# Recognition of a fungal thioredoxin by an antibody Fv

A tryptophan on a helix near the amino terminus marked this site on thioredoxin from Mycenaceae. Isoleucines and a phenylalanine joined it in a hydrophobic patch, with a histidine-bearing loop and a strand nearby. All structures and binding outcomes described here were predicted computationally, not measured.

Target sequence: MSMPVEVHSIQEWNNIVEASRAAGKTIVVDFHAEWCGPCKVIAPRFNQLASQNPQVQFLRVDVDEQSQIAEAFHITAMPTFFAIKDQSVVGTLRGADPKALAHLVRQHAGPNPPVAPSALNDKENSQPAVSYL

Starting Fv: VH: EVQLVQSGAEVKKPGSSVKVSCKASGYQSSIDTDSWVRQAPGQGLEWMGEIVPFLNMFYYAQKFQGRVTITADESTSTAYMELSSLRSEDTAVYYCARNIGDEEKPSDYWGQGTLVTVSS VL: NFMLTQPHSVSESPGKTVTISCTRSSGSSGSRFVQWYQQRPGSAPTTVIYRDKTRPSGVPDRFSGSIDSSSNSASLTISGLKTEDEADYYCQSRKFGFAYIVFGGGTKLTVL

Predicted structure:
């Protein structure tokens, strides 16, 4: 079962980006903060999408702990999600919109191996992104 | 002081490729990024893409997706832009621009430009 | 589509003040930093305003930037105009939802 990986350093980011490129995997990254309410609301859906899409590498980046990564991605609000393929951004989503997040993943995930149906439903509320200072 | 020096002008035939280099000297940080911008004769500035070397990331304008490749060589402080399948409308001056990623010099710095002429 | 709209040209006399506008064509749910570049004929662009309001080292304090969220616009203001300020000026920002850079169409400043 795939789980999102919290990135703790630029080196860890680079190792994962290279491994994902080599494996032909799309990355979906969640930029979040501990103080961000909408980030916490969307997190269960993000985790569910990770478990449902093992062909995709799901990442999380704390904007306060990884400020250089967040600044390079020009984060202005949380949560913000990017889809990355072959080291290039191919899609973005700002805000805690569970349906839009599922669409972002579906649009960029590529072929998915056969998976037994999940029994768990995900309960989500859409919330606007909060500004990043 | 930051200086960006680009490779010289090129004349190309349609269907070929061009690779422009951009060598940086002076102040640099580990989190600098490079953008590539072109300007057709008498026209405005058009962004082509950006490389973020310290994160191994690339952002390409949709118009150029599939035709442009931006790379960097950290050991020589040189960035490269390659544009393939050239057409006459690709005739332009191509600029590199470097964003210095720390507070000491918080600005974009531009190369002198490289004229690429595509003619049959 | 996201666009940055600038006036095609502006003119003003030496010593006076000019303001160049930069307006987003699409509704925006958030602000993005705006940069301003000066390009003299035959030369590469140079940065005159970074991140809405910041002047890089070496840029005279008569150059200033401002933001008006209510009209979804940014402005470059040049006071005490000098003939050397005659140039093309471009605003630049990033497209919402993508990390793409977008330039305005450019404004030719004539100093009469």
């Amino acid at each position: 079962m795939s789980m999102p990986v919290e990135v703790h350093s630029i080196q860890e980011w680079n190792n994962i980006v290279e491994a994902s490129r080599a494996a032909g995997k799309t990355i979906v990254v969640d930029f979040h903060a501990e103080w961000c309410g909408p980030c916490k609301v969307i997190a269960p859906r993000f985790n569910q999408l990770a478990s449902q899409n093992p062909q995709v590498q799901f990442l999380r980046v704390d904007v306060d702990e990884q400020s250089q990564i967040a600044e390079a991605f020009h984060i202005t609000a949380m949560p913000t999600f990017f889809a990355i393929k072959d080291q290039s951004v191919v899609g973005t989503l700002r805000g805690a919109d569970p349906k839009a997040l599922a669409h972002l993943v579906r649009q960029h995930a590529g072929p998915n191996p056969p998976v037994a149906p999940s029994a768990l439903n995900d309960k989500e509320n859409s919330q606007p992104a909060v500004s990043y200072l | 002081e930051v200086q960006l020096v680009q490779s010289g002008a090129e004349v190309k035939k349609p269907g070929s490729s061009v690779k422009v280099s951009c060598k940086a000297s002076g102040y640099q940080s580990s989190i600098d990024t490079d953008s590539w911008v072109r300007q057709a004769p008498g026209q405005g500035l058009e962004w082509m893409g950006e490389i973020v070397p310290f994160l191994n990331m690339f952002y390409y304008a949709q118009k150029f997706q599939g035709r442009v490749t931006i790379t960097a060589d950290e050991s020589t402080s040189t960035a490269y832009m390659e544009l393939s399948s050239l057409r006459s409308e690709d005739t332009a001056v191509y600029y590199c621009a470097r964003n210095i990623g720390d507070e000491e010099k918080p600005s974009d710095y531009w190369g002198q430009g490289t004229l690429v002429t595509v003619s049959s | 589509n996201f666009m940055l709209t600038q006036p095609h040209s502006v003119s003003e006399s030496p010593g006076k003040t000019v303001t160049i506008s930069c307006t987003r064509s699409s509704g925006s749910s958030g602000s993005r930093f705006v940069q301003w570049y000066q390009q003299r004929p035959g030369s590469a662009p140079t940065t005159v305003i970074y991140r809405d309001k910041t002047r890089p080292s070496g840029v005279p304090d008569r150059f200033s930037g401002s933001i008006d969220s209510s009209s979804n616009s940014a402005s470059l203001t040049i006071s005490g105009l000098k003939t050397e300020d005659e140039a093309d000026y471009y605003c630049q920002s990033r497209k919402f939802g993508f990390a793409y850079i977008v330039f305005g169409g450019g404004t030719k400043l004539t100093v009469l």

Binder residues are labelled HC (heavy chain) or LC (light chain) and numbered sequentially along each chain. Unlabelled residues belong to the target.

Initially, HC F54, HC L55 and HC M57 of CDR-H2 covered the patch around the tryptophan, W13, while HC F58 paired its backbone with that of Q87. LC R51 formed a salt bridge with E71, and LC R94 hydrogen-bonded to H74.

## LC S29D/F96Y

LC S29D/F96Y left predicted binding about the same and was not kept. The CDR-L1 aspartate formed a salt bridge with target R94, but the CDR-L3 tyrosine only grazed that arginine, against which phenylalanine had packed. Hydrogen bonds to A72 and T92 also disappeared, perhaps cancelling the electrostatic gain.

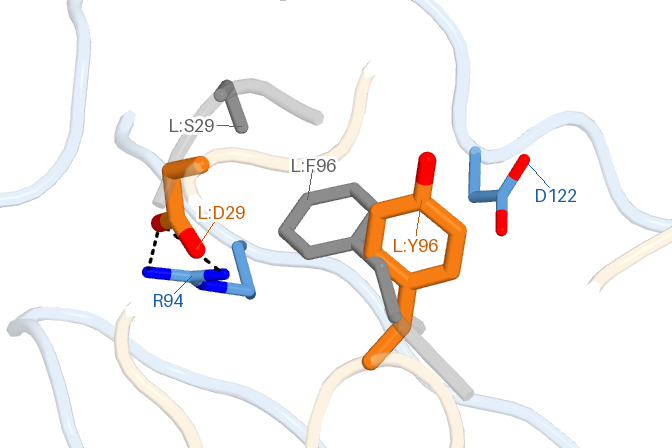
LC S29D/F96Y near target R94 and D122, with old side chains gray, new ones orange and target residues blue. These views use one predicted model apiece and draw its polar contacts as dashes; only those that persist from model to model count as bonds in the text.

## HC N56Q

By the score, HC N56Q was comparable to the starting design, which stayed in place. The longer CDR-H2 amide preserved hydrogen bonds to N14 and Q87, added one to the N14 backbone, and lay against N14 and E18. Meanwhile, HC F54 lost contact with Q68.

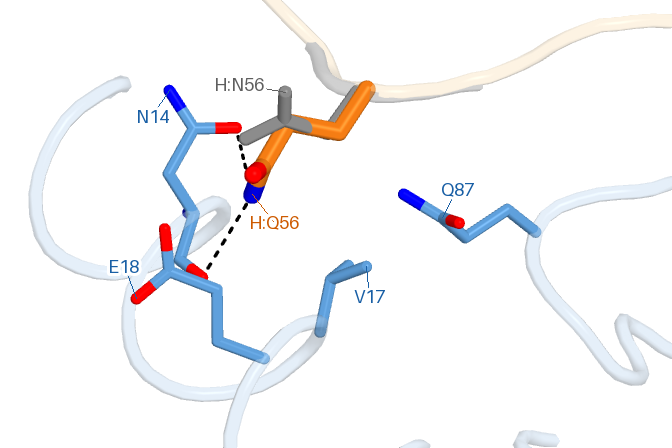
HC N56Q with target N14, V17, E18 and Q87.

## HC N56Q/LC A99L

HC N56Q/LC A99L was predicted to boost binding and became the best design so far. The glutamine again engaged N14. In CDR-L3, where alanine had made no lasting contact, leucine reached F73, H74 and F82. Since the glutamine alone had changed little, covering this aromatic surface probably supplied the gain, although the edits may have cooperated.

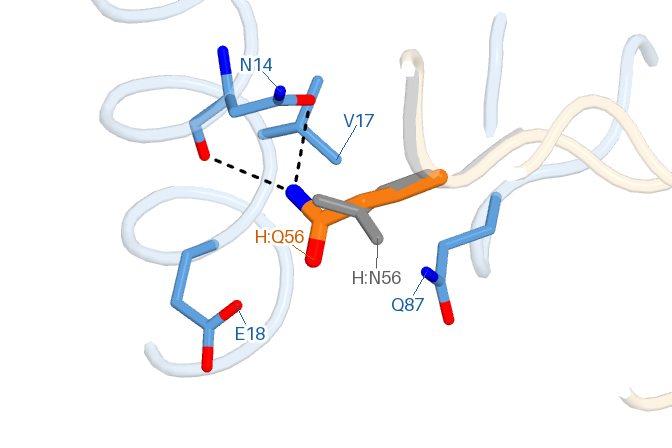
The HC N56Q edit beside target N14, V17, E18 and Q87.

## LC R32N

LC R32N made little difference by the score and was set aside. The CDR-L1 arginine had sat near the likewise positive target R94, whereas asparagine merely brushed that residue and H74. Any relief of repulsion may have been offset by packing lost elsewhere, at I10, W13 and T80.

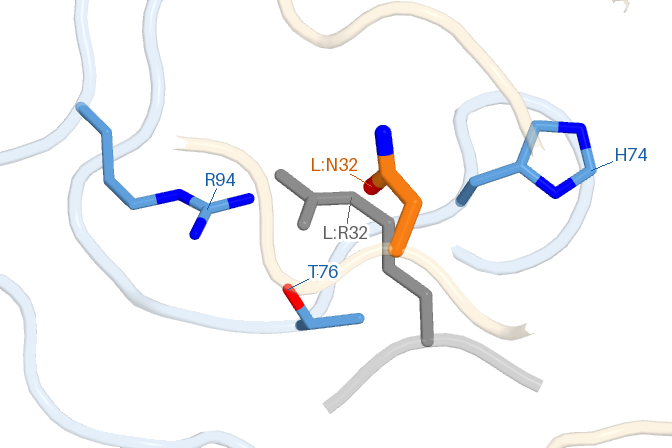
LC R32N with target H74, T76 and R94.

## HC Q56G/LC F96T

The variant HC Q56G/LC F96T was inferior by the score and was dropped. Glycine retained the backbone hydrogen bond to Q87 but had no side chain to hold N14. Threonine gave up the phenylalanine's packing against target T80 and R94. Either loss could have accounted for the decline.

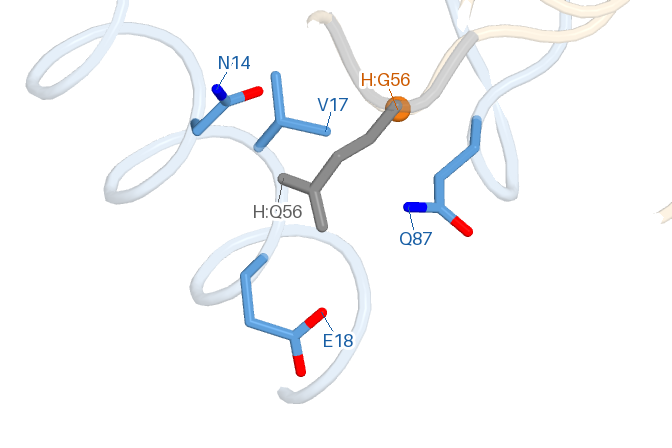
HC Q56G with target N14, V17, E18 and Q87.

## LC G97N/F98T

LC G97N/F98T was superior by the score, and both CDR-L3 edits were carried forward. Asparagine kept the glycine's backbone hydrogen bond to T92 and added a main-chain pairing with G91. Threonine only skimmed V89, where phenylalanine had rested on V90, and neighbouring LC F96 exchanged contact with T80 for T92. The loop may have fitted the target strand better, but neither edit was tested alone.

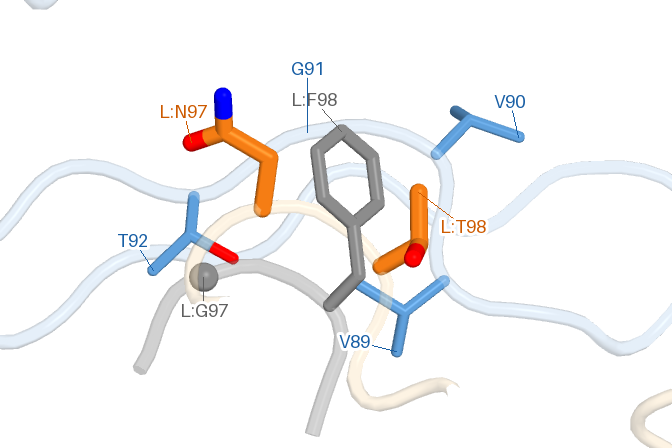
LC G97N/F98T along target V89, V90, G91 and T92.

## HC Y59V/LC F33Y

HC Y59V/LC F33Y was predicted to diminish binding and was rejected. In CDR-H2, tyrosine had spanned S88 and V89, while the shorter valine reached only V89. HC M57 also let go of Q87 and S88. In CDR-L1, tyrosine lost the phenylalanine's contact with L133, so reduced packing by either chain could have been responsible.

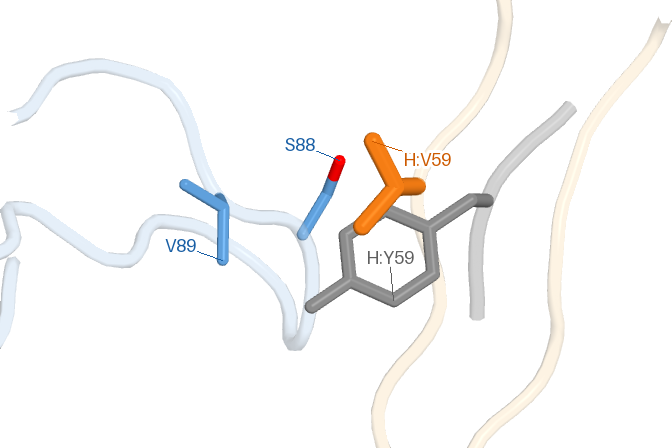
HC Y59V with target S88 and V89.

## HC Y59P/LC R94K

By the score, HC Y59P/LC R94K was far inferior, and it was discarded. Previously the tyrosine had covered S88 and V89, and the CDR-L3 arginine had packed against and hydrogen-bonded to H74. This variant could not be placed reliably on the target, leaving its contacts unknown. Proline may have distorted the binder's backbone, or lysine may have substituted poorly for the flat guanidinium group.

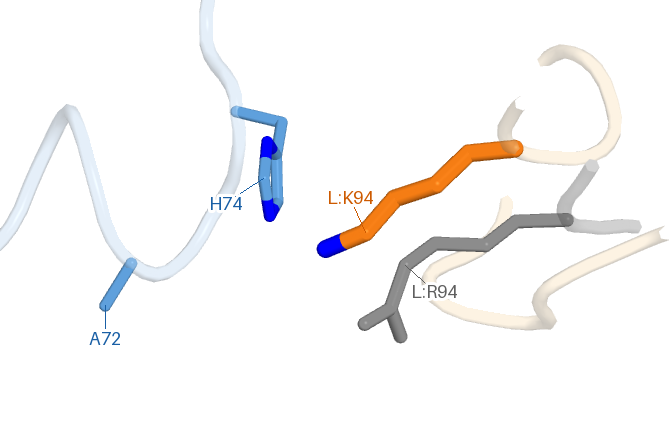
LC R94K with target A72 and H74.

## HC L55Q/LC G30D

HC L55Q/LC G30D was predicted to diminish binding greatly and went no further. Leucine had nestled among I10, W13, I69 and F73. With the Fv now docked differently, glutamine kept only F73 of these and made backbone hydrogen bonds with Q87 and V89. The CDR-L1 aspartate found no steady partner, where glycine had grazed target R94. A polar amide probably suited the hydrophobic patch poorly, though the aspartate could have contributed.

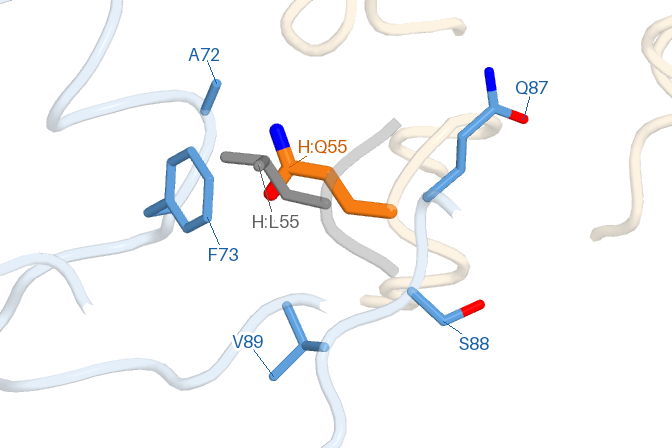
HC L55Q with target A72, F73, Q87, S88 and V89, the old binder superimposed on the new pose.

## HC L55N/LC F96L

HC L55N/LC F96L was far inferior by the score to the best design so far, which was retained. In another altered pose, asparagine touched F73 and V89, abandoning I10, W13 and I69. The new CDR-L3 leucine only brushed L133, whereas phenylalanine had lain against target T92 and R94. Both variants with an amide at HC 55 had thus lost the original docking.

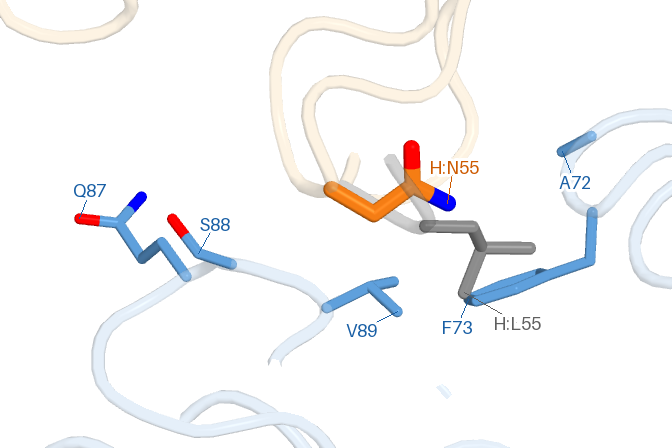
HC L55N with target A72, F73, Q87, S88 and V89, the old binder superimposed on the new pose.

## LC F96L

On its own, LC F96L was predicted to boost binding and was adopted. Leucine settled against T76, relinquishing the phenylalanine's contacts with target T92 and R94. LC R32 gained a salt bridge with E71 and packing against H74 and T76, suggesting that the smaller side chain let CDR-L1 engage this region. The result also implicated HC L55N in the preceding decline.

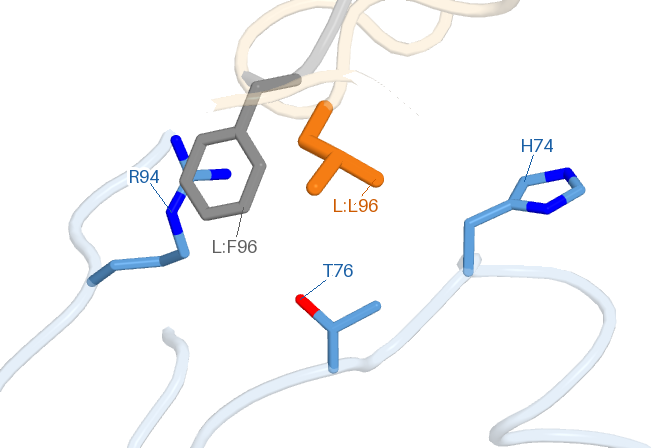
LC F96L with target H74, T76 and R94, the old binder superimposed on the new pose.

## HC T33S/Q56G

HC T33S/Q56G sharply diminished predicted binding and was not kept. Neither threonine nor serine in CDR-H1 contacted the target steadily. Glycine lost the glutamine's hold on N14 and scarcely reached Q87, and the pose changed. This second setback involving HC Q56G suggested that the amide helped anchor CDR-H2, although an indirect effect of serine remained possible.

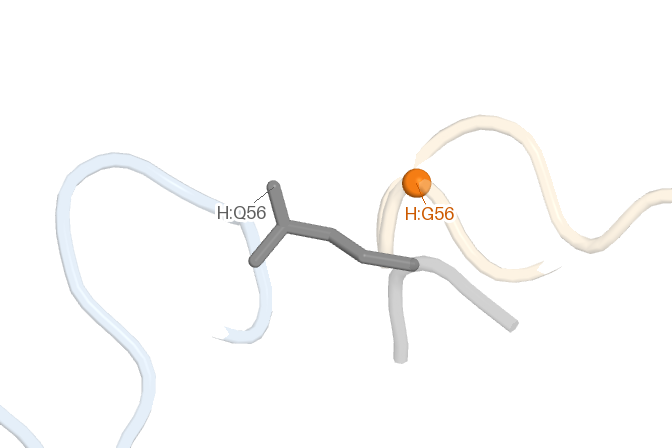
HC Q56G, with the old binder superimposed on the new pose and no target residue near enough to draw.

## HC G101F/LC S31N

HC G101F/LC S31N was about level by the score and was left out. Neither original residue had held a steady contact. The CDR-H3 phenylalanine now met E71 and A72, and the CDR-L1 asparagine's backbone hydrogen-bonded to target T76 and R94. However, the pose shifted and LC R32 lost its salt bridge and packing, apparently trading one set of interactions for another.

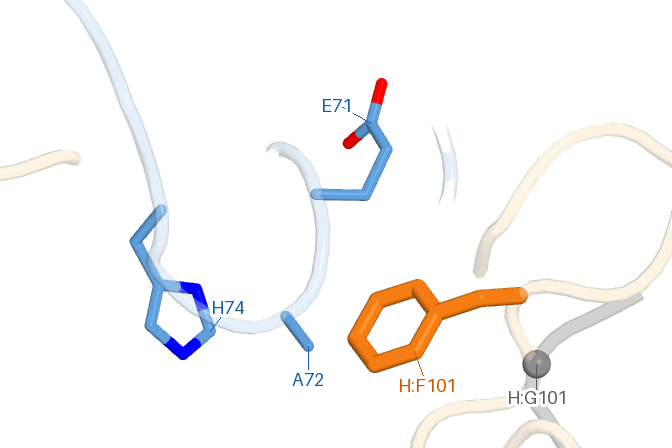
HC G101F with target E71, A72 and H74.

## LC N97Y

The single edit LC N97Y was far inferior by the score and was rejected. Tyrosine preserved the asparagine's backbone hydrogen bond to T92, but the Fv shifted and LC R32 no longer packed against H74. The ring may have been too bulky, though these modest contact changes did not explain so large a decline.

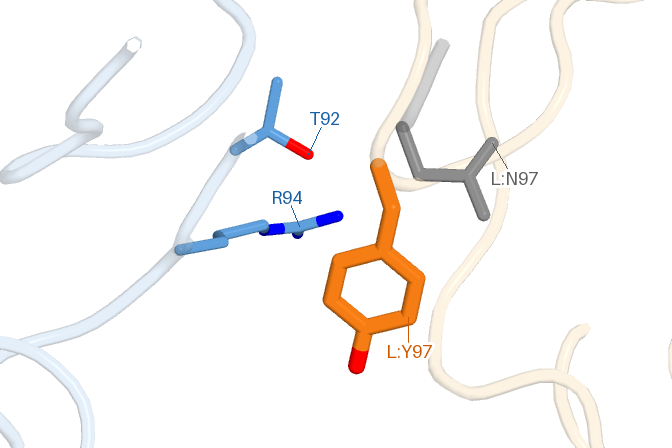
LC N97Y with target T92 and R94.

## The resulting Fv

The overall best design carried HC N56Q and LC F96L/G97N/F98T/A99L. It was far superior to the start by the score, and its interface was predicted with confidence.

Final Fv: VH: EVQLVQSGAEVKKPGSSVKVSCKASGYQSSIDTDSWVRQAPGQGLEWMGEIVPFLQMFYYAQKFQGRVTITADESTSTAYMELSSLRSEDTAVYYCARNIGDEEKPSDYWGQGTLVTVSS VL: NFMLTQPHSVSESPGKTVTISCTRSSGSSGSRFVQWYQQRPGSAPTTVIYRDKTRPSGVPDRFSGSIDSSSNSASLTISGLKTEDEADYYCQSRKLNTLYIVFGGGTKLTVL

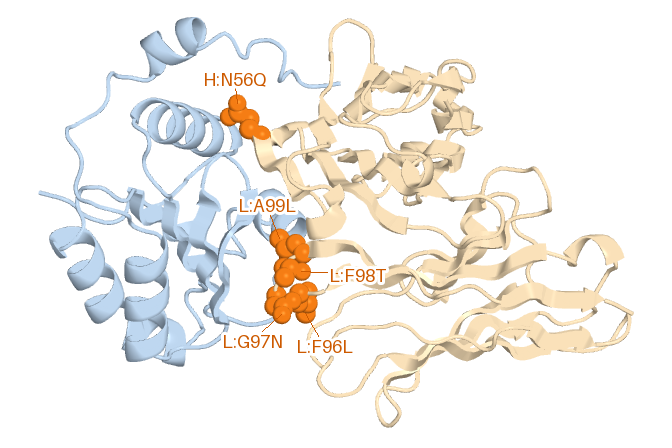
The final complex, with the target pale blue, the binder pale orange and side chains that differ from the start as orange spheres.

## What the target asked of a binder

The predictions favored a hydrophobic CDR-H2 tip, with HC F54, HC L55 and HC M57 covering the patch around W13 and F73. Beside it, they favored an amide at HC 56 for N14, and the best design retained HC F58 paired with the Q87 backbone and HC Y59 against V89.

On the light chain, they favored leucine at LC 99 for F73, H74 and F82, leucine at LC 96 for T76, and the compact polar pair LC N97 and LC T98 beside the strand. Arginines at LC 32, LC 51 and LC 94 together supplied the partners for E71 and H74.

The predictions argued against amides at HC 55, glycine at HC 56 and tyrosine at LC 97. Valine or proline at HC 59 and lysine at LC 94 were also suspect, although each appeared only alongside another edit. New contacts that displaced established ones often brought no predicted gain.